# Side-chain edits in a minibinder against FliS

The target is the flagellar protein FliS from Clostridiaceae.

Target sequence: MESGNNIKNAEYIDKIDIVQKYIEKAWKSFILCEFDSGMKYFGNIMAGLDEIITCIANINNKLKLNININYMLEILQKLEKSITIKDYVYSADLLKYEIDPILRKWKELLA

Starting minibinder sequence: SDDDLTPEQIEILERFAGLGPAFAERNRPAMREFQEERKRNVRENPDEVAAGYAALGDDERARLFREWAARN

Backbone model:
Amino acid sequence: MESGNNIKNAEYIDKIDIVQKYIEKAWKSFILCEFDSGMKYFGNIMAGLDEIITCIANINNKLKLNININYMLEILQKLEKSITIKDYVYSADLLKYEIDPILRKWKELLA
Amino acid sequence: SDDDLTPEQIEILERFAGLGPAFAERNRPAMREFQEERKRNVRENPDEVAAGYAALGDDERARLFREWAARN
Repeated sequence: MESGNNIKNAEYIDKIDIVQKYIEKAWKSFILCEFDSGMKYFGNIMAGLDEIITCIANINNKLKLNININYMLEILQKLEKSITIKDYVYSADLLKYEIDPILRKWKELLA
Repeated sequence: SDDDLTPEQIEILERFAGLGPAFAERNRPAMREFQEERKRNVRENPDEVAAGYAALGDDERARLFREWAARN
């Protein structure tokens, strides 16, 4: 079971790594006004974060970790709003400077 | 499991995950207008735009902007 947990954590870390690569690509795309590409990368981020947050919530509850899921969700609400009001530079900065650091911290907790 | 999130948390996550191709399609005209306005501003006011980014202290963004301007 410990071996199974280590394999599962490695899978979650890999998923986070993938989303972080898409965040970097989306950030550059939005800054460069390459919005067709940026929204494609954003779609991958949305799907990846949905999966990661669900997994993290499970681990957090089972292991009684003190991970603040609501903090991430509040940033996602800001991100949704930023796209709705067409503040695409702010959208990119939320990904790179707020979401990405949280994901890095979550990887540290899973290592 | 799905019950590891509260109903409120699930609603927020579902709304976020629901941003997708339909949302992108609804925003494409505004994105094109934003892109064209930025291209025009860069071409007409390159030094002013570059100085603005430098004043923000975001050197990586300023570098990407200059690379984009050189290509466009």

All structures and binding effects here are computed predictions, not experimental measurements.

## 1. M31I

Is the M31I mutant expected to retain less affinity than the starting sequence, the initial working design?

Prediction: No, it holds more. In binder helix 2, Met31 lies against target Phe35, Met39 and Tyr88. Isoleucine keeps Phe35 and Met39 but leaves Tyr88, while binder Leu19 gains target Ile83. A shorter, stiffer hydrophobic side chain may seat the helix better on this nonpolar patch. M31I is carried forward.

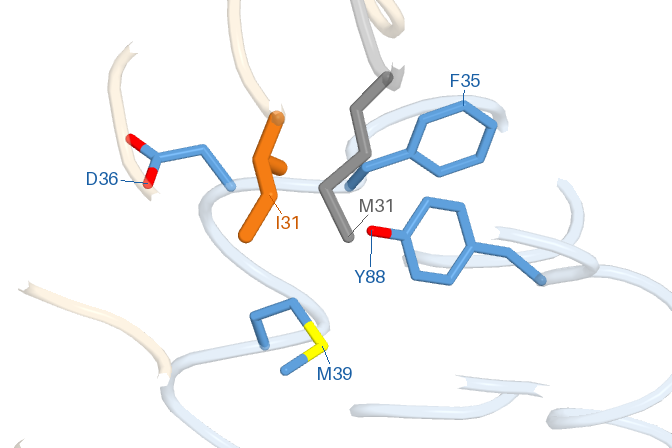
M31I, with the old side chain in gray, the new one in orange, and target Phe35, Asp36, Met39 and Tyr88 in blue. Only one of the repeated predictions is pictured each time, with dashes for its possible hydrogen bonds; the text follows the consensus of the predictions, so the two can differ.

## 2. E60Y

Does E60Y bring about stronger predicted binding than that of the working design?

Prediction: No, binding is about equal. In binder helix 4, Glu60 touches target Trp27 and forms a salt bridge with target Lys96. Tyrosine keeps only the tryptophan contact, which suggests that the bridge contributes little or that the ring compensates. The edit is set aside.

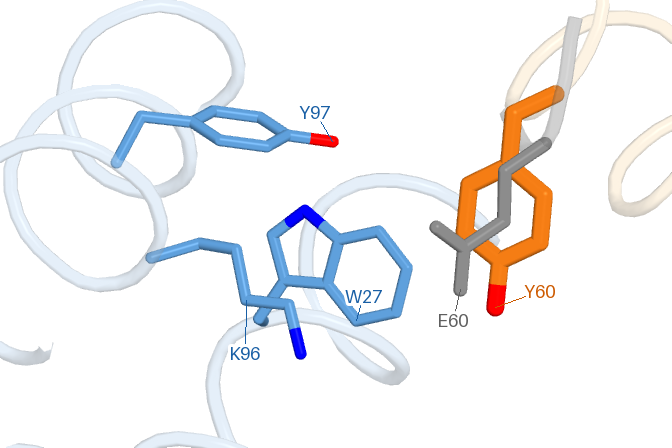
E60Y beside target Trp27, Lys96 and Tyr97.

## 3. A24S

What is the net effect on modelled binding when the working design takes on A24S?

Prediction: A net loss. Ala24, in binder helix 2, rests against target Met39. The mutant cannot be placed reliably on the target, so its contacts are unknown. A polar hydroxyl may be poorly suited to the nonpolar methionine. Alanine stays.

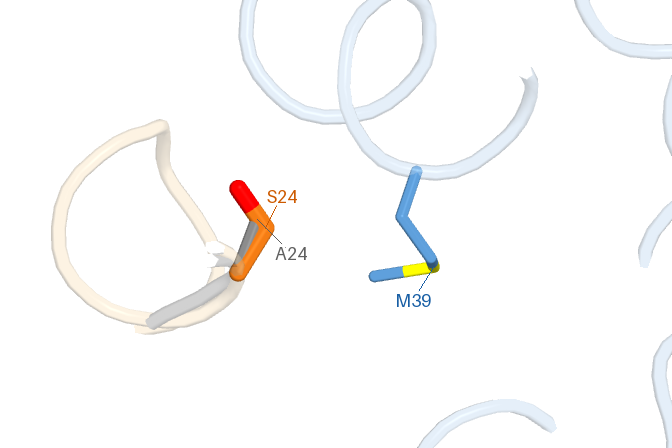
A24S beside target Met39.

## 4. L13F

Is any binding benefit expected from L13F?

Prediction: None. It is a large liability. Leu13, in binder helix 1, meets target Ile53 and Leu73. With phenylalanine there is no dependable model of the complex, so contacts cannot explain the loss. The ring may be hard to accommodate in this particular working design. Leucine stays.

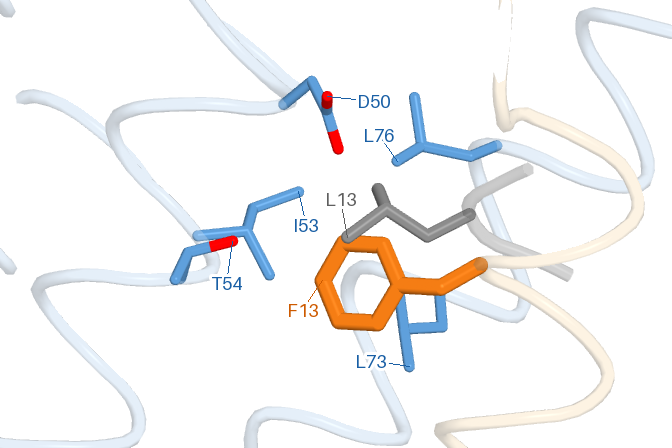
L13F among target Asp50, Ile53, Thr54, Leu73 and Leu76.

## 5. F34A

If F34A were adopted, would it be worth keeping for predicted binding?

Prediction: Yes, binding improves with it. Phe34, in binder helix 2, reaches target Phe35, Lys86 and Tyr88, whereas alanine meets only Phe35. Its neighbors take over: binder Ala30 gains target Lys86, and binder Ile31 gains target Tyr88. Removing the ring plausibly lets the helix settle more snugly. F34A joins the working design.

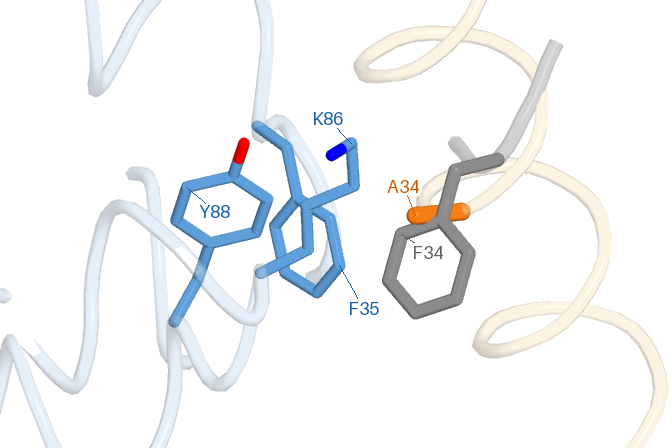
F34A beside target Phe35, Lys86 and Tyr88.

## 6. L13V/R61M

Is predicted binding enhanced in the L13V/R61M mutant?

Prediction: No, it is essentially unaltered. In binder helix 1, Val13 touches target Asp50 in place of Ile53 and Leu73. In binder helix 4, Met61 loses arginine's salt bridge to target Asp93, keeps target Ile31 and adds target Trp27, Lys28 and Leu32. The edits may each be neutral or may cancel out. Neither is kept.

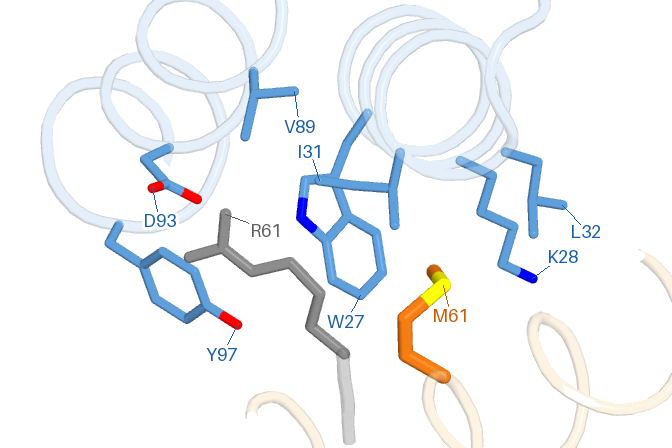
R61M with target residues including Trp27, Lys28, Ile31, Leu32 and Asp93.

## 7. R61A

Is the R61A mutant expected to retain less affinity than the working design?

Prediction: No, it holds more. Trimming binder Arg61 removes its salt bridge to target Asp93 and leaves an alanine that only grazes target Trp27 and Ile31. Meanwhile Tyr53, in binder helix 3, gains target Ile31. The long arginine may obstruct a fit worth more than its charge pair. R61A is carried forward with M31I and F34A.

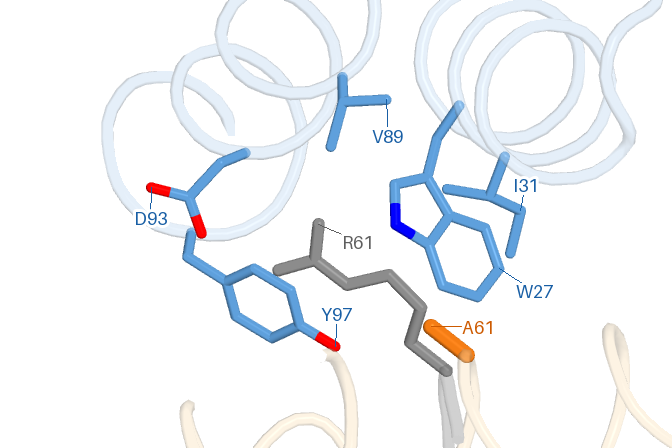
R61A near target Trp27, Ile31, Val89, Asp93 and Tyr97.

## 8. D4K

Does D4K bring about stronger modelled binding?

Prediction: No, it roughly matches the working design. Asp4, in the binder's opening loop, only brushes target Ala57 and Asn58, and lysine brushes Ala57 alone. Such loose contact probably explains why reversing the charge matters so little. Aspartate stays.

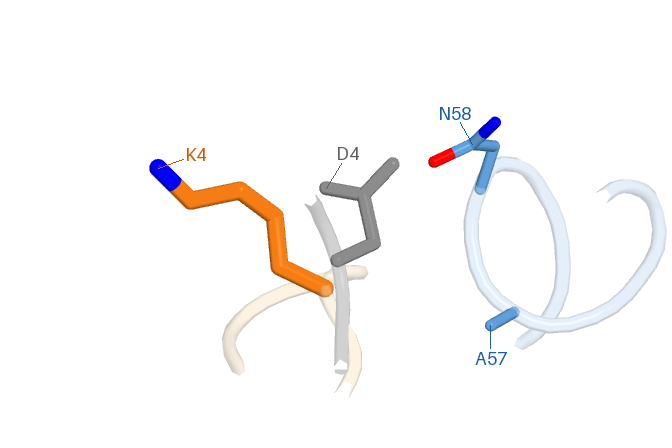
D4K beside target Ala57 and Asn58.

## 9. Q35S

What is the net effect of Q35S on computed binding?

Prediction: Essentially none. Gln35, in binder helix 2, lies along target Glu34 and Phe35 and hydrogen-bonds to the target backbone at Phe35 and Asp36. Serine keeps Phe35 and bonds to the backbone of target Cys33 instead, so one polar attachment seems to replace another. The edit is not kept.

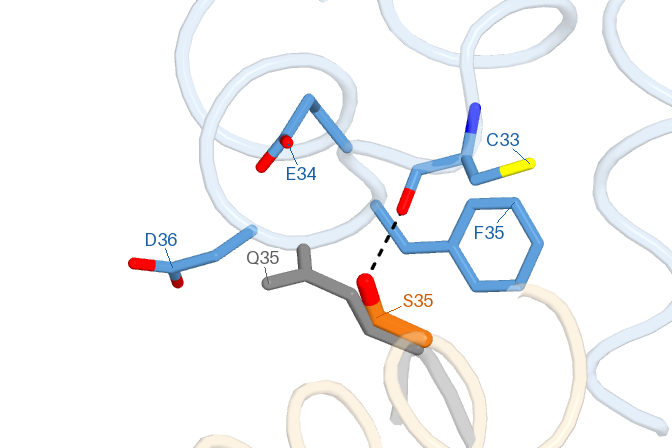
Q35S beside target Cys33, Glu34, Phe35 and Asp36.

## 10. I31F

Does I31F offer any predicted binding benefit?

Prediction: No benefit, no harm. Binder Ile31 contacts target Phe35, Met39 and Tyr88, and phenylalanine exchanges the first of these for target Phe30. Nearby contacts are both gained and lost. The patch apparently accepts a larger hydrophobic group without rewarding it. Isoleucine stays.

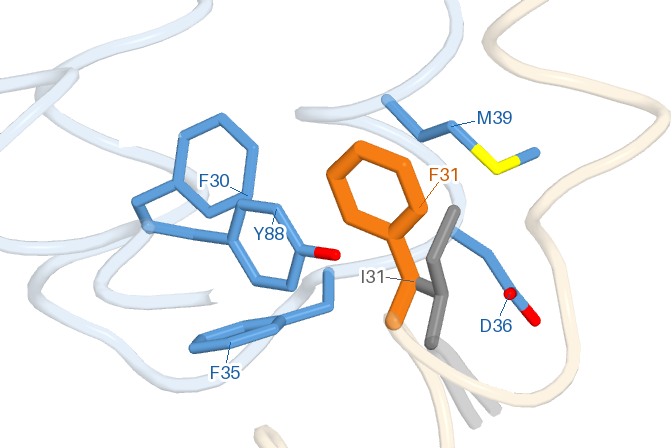
I31F among target Phe30, Phe35, Asp36, Met39 and Tyr88.

## 11. I12Y/F23T

Would I12Y/F23T be worth keeping for modelled binding?

Prediction: No, binding declines with it. In binder helix 1, Tyr12 keeps target Gln77, loses target Leu73, and hydrogen-bonds to the target's Glu80 and Leu76 backbone. In binder helix 2, Thr23 keeps target Met39 but loses target Ile83, as does binder Leu19. The new polar bonds may not repay the lost hydrophobic contact, though neither edit can be blamed alone. Both are dropped.

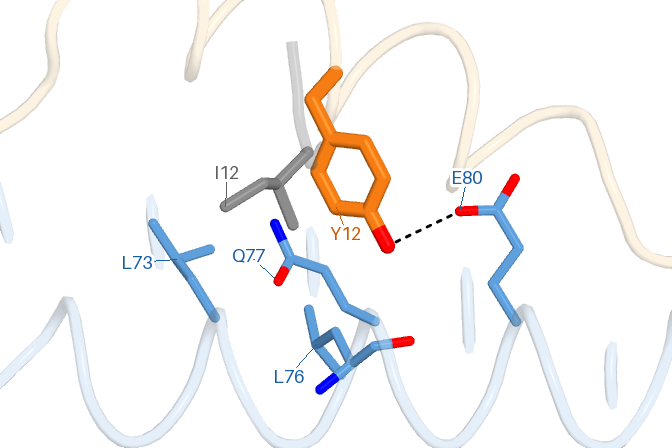
I12Y beside target Leu73, Leu76, Gln77 and Glu80.

## 12. R28K

Does R28K enhance predicted binding?

Prediction: No, it is essentially unaltered. Arg28, in binder helix 2, forms a salt bridge with target Asp36 but also sits near the positive target Lys40. Lysine has only faint contact with Asp36. Losing an attraction and a repulsion together may even out. Arginine stays.

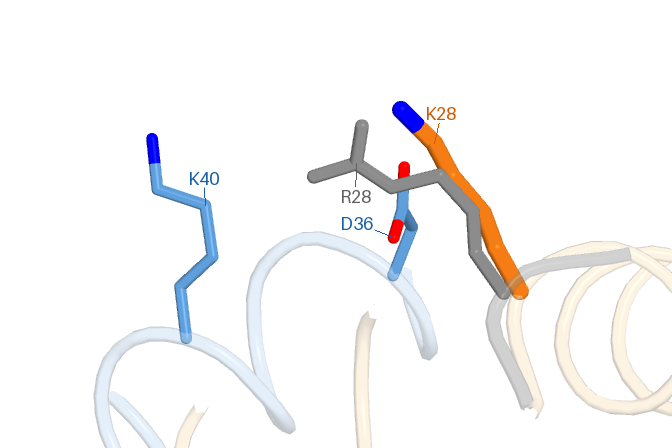
R28K near target Asp36 and Lys40.

## 13. L19I/Q35L

Is the L19I/Q35L mutant expected to retain less affinity than the working design?

Prediction: Yes, far less. Leu19, in the loop after binder helix 1, nestles against target Phe42, Glu80 and Ile83, whereas isoleucine only skims target Met46, Glu80 and Ile83. Binder Leu35 keeps target Phe35 but cannot make glutamine's hydrogen bonds to the target backbone. The altered branching, the lost polarity or both could be responsible. Neither edit is kept.

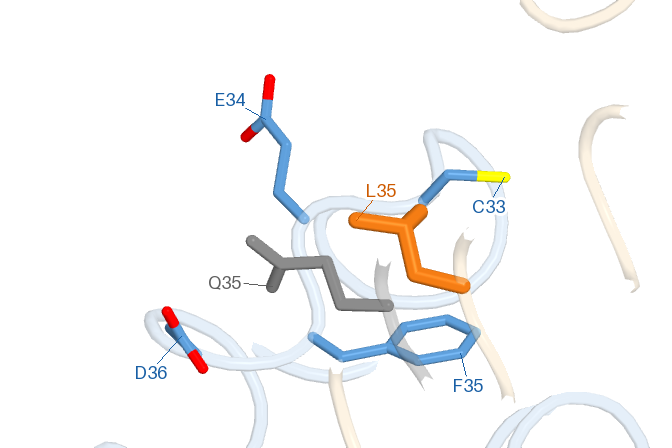
Q35L beside target Cys33, Glu34, Phe35 and Asp36.

## 14. Q35R/E60H

Does Q35R/E60H bring about stronger computed binding?

Prediction: No, binding weakens greatly. Binder Arg35 keeps target Phe35 without the backbone hydrogen bonds, and binder His60 leaves target Trp27 with no lasting partner. Salt bridges from binder Arg32 to target Asp36 and binder Lys39 to target Glu34 also disappear. Disruption along binder helix 2 is a plausible cause, but the pair does not isolate it. Both edits are dropped.

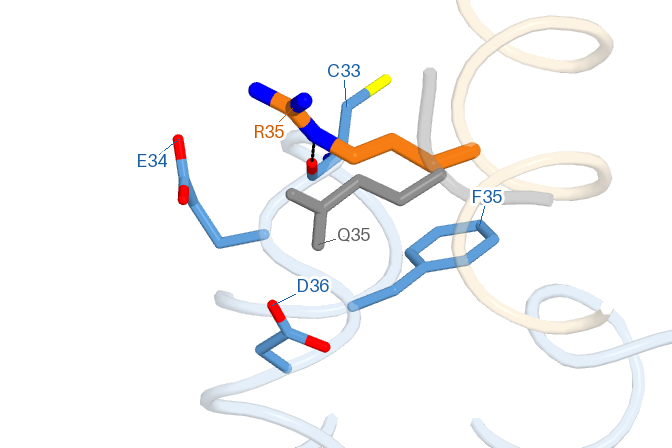
Q35R beside target Cys33, Glu34, Phe35 and Asp36.

## 15. A24V

What is the net effect on predicted binding when the working design takes on A24V?

Prediction: No appreciable effect. Binder Val24 touches target Met39 as alanine does, although binder Phe23 loses that contact. Set beside the earlier loss with serine, this suggests that the site tolerates some extra bulk better than polarity. Alanine stays.

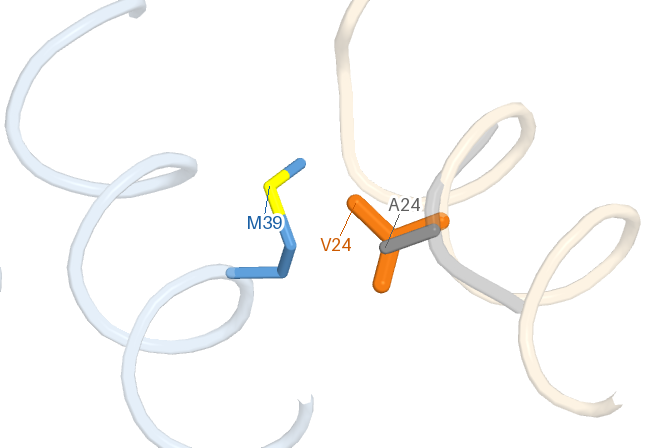
A24V beside target Met39.

## 16. L64S

Is any binding benefit expected from L64S?

Prediction: Neither benefit nor harm. Leu64, in binder helix 4, covers target Trp27, Lys28 and Ile31, while serine scarcely reaches target Lys28 and Leu32. Binder Glu60 gains a salt bridge with target Lys28, which may help offset the lost packing. The working design is unchanged.

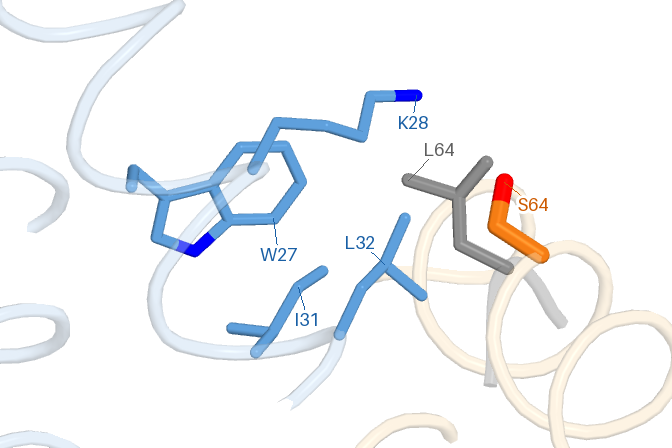
L64S near target Trp27, Lys28, Ile31 and Leu32.

## 17. L13F

With F34A and R61A now in the working design, would L13F be worth keeping for predicted binding?

Prediction: Not especially; binding barely changes. Binder Phe13 keeps leucine's contact with target Ile53 and trades target Leu73 for Asp50. The ring can evidently fit, so the large loss in mutant 4 seems to depend on the rest of the binder or on that model's uncertain placement. Leucine stays.

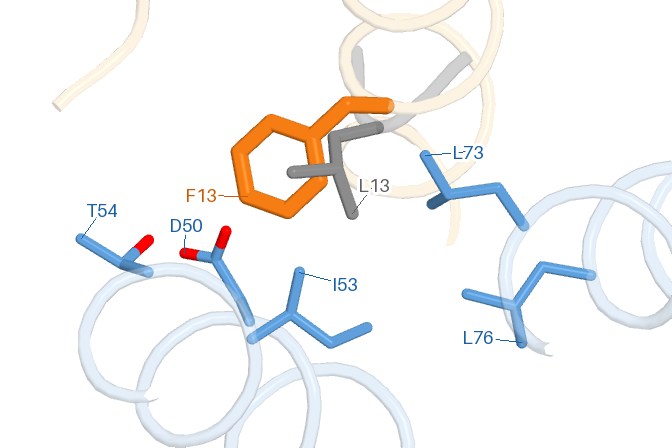
L13F among target Asp50, Ile53, Thr54, Leu73 and Leu76.

## 18. I10R/F65I

Is modelled binding enhanced in the I10R/F65I mutant?

Prediction: Yes, greatly. Ile10, in binder helix 1, has no consistent target partner, but arginine forms a salt bridge with target Asp50 and a hydrogen bond with target Thr54. In binder helix 4, Phe65 only grazes target Ile31, Leu32 and Cys33, while isoleucine settles against target Ile31. Charge pairing and a neater hydrophobic fit may both help, though their shares are unknown. Both edits are carried forward.

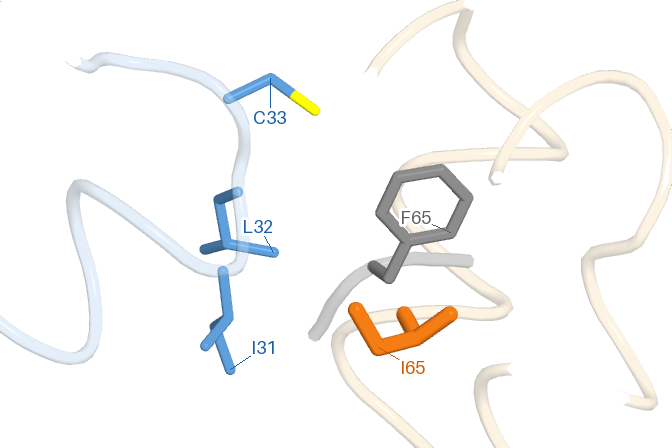
F65I beside target Ile31, Leu32 and Cys33.

## 19. R15N/F16V

Is the R15N/F16V mutant expected to retain less affinity than the working design?

Prediction: No, it retains about the same. In binder helix 1, Asn15 touches target Glu80 as arginine does. Binder Val16 keeps target Met46 and Leu76 but gives up target Leu79 and Glu80, and binder Leu19 picks up that glutamate. A smaller hydrophobic side chain seems sufficient in this pairing. Neither edit is kept.

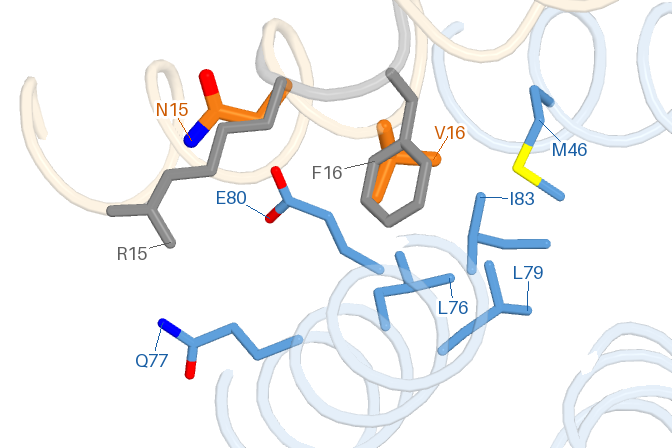
R15N/F16V with target residues including Met46, Leu76, Leu79 and Glu80.

## The overall best design

The best design carries I10R/M31I/F34A/R61A/F65I. It is predicted to bind far better than the start, and its interface is modelled with confidence.

Final sequence: SDDDLTPEQREILERFAGLGPAFAERNRPAIREAQEERKRNVRENPDEVAAGYAALGDDEAARLIREWAARN

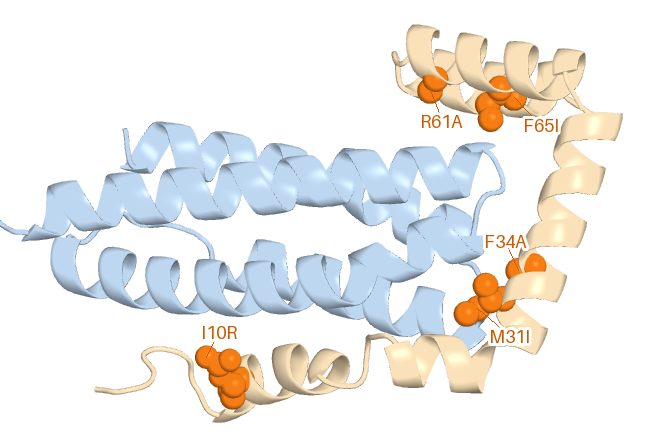
The whole final complex, with the target in pale blue, the binder in pale orange and the side chains that differ from the start as orange spheres.

## What this target wants from a binder

Along binder helix 1 and just beyond it, the predictions favor hydrophobic side chains at positions 12, 13, 16, 19 and 23, facing a target surface that includes Met46, Ile53, Leu73, Leu76 and Ile83. They also favor binder Arg10 beside target Asp50 and Thr54, together with binder Ile65 against target Ile31, a benefit seen only as a pair.

Over target Phe35, Met39 and Tyr88, they favor isoleucine or phenylalanine at binder position 31, alanine at 34 and a small nonpolar residue at 24. Binder position 35 appears to suit a side chain that hydrogen-bonds to the target backbone, as glutamine and serine do. Near target Trp27 and Ile31, alanine at binder position 61 is favored over arginine, even at the cost of a salt bridge.

The predictions argue against serine at binder position 24, against restoring binder Phe34 or Arg61, and against the pairs I12Y/F23T, L19I/Q35L and Q35R/E60H. Phenylalanine at binder position 13 is neutral at best. Overall, they favor side chains that let their neighbors fit, even when a larger one would touch more of the target.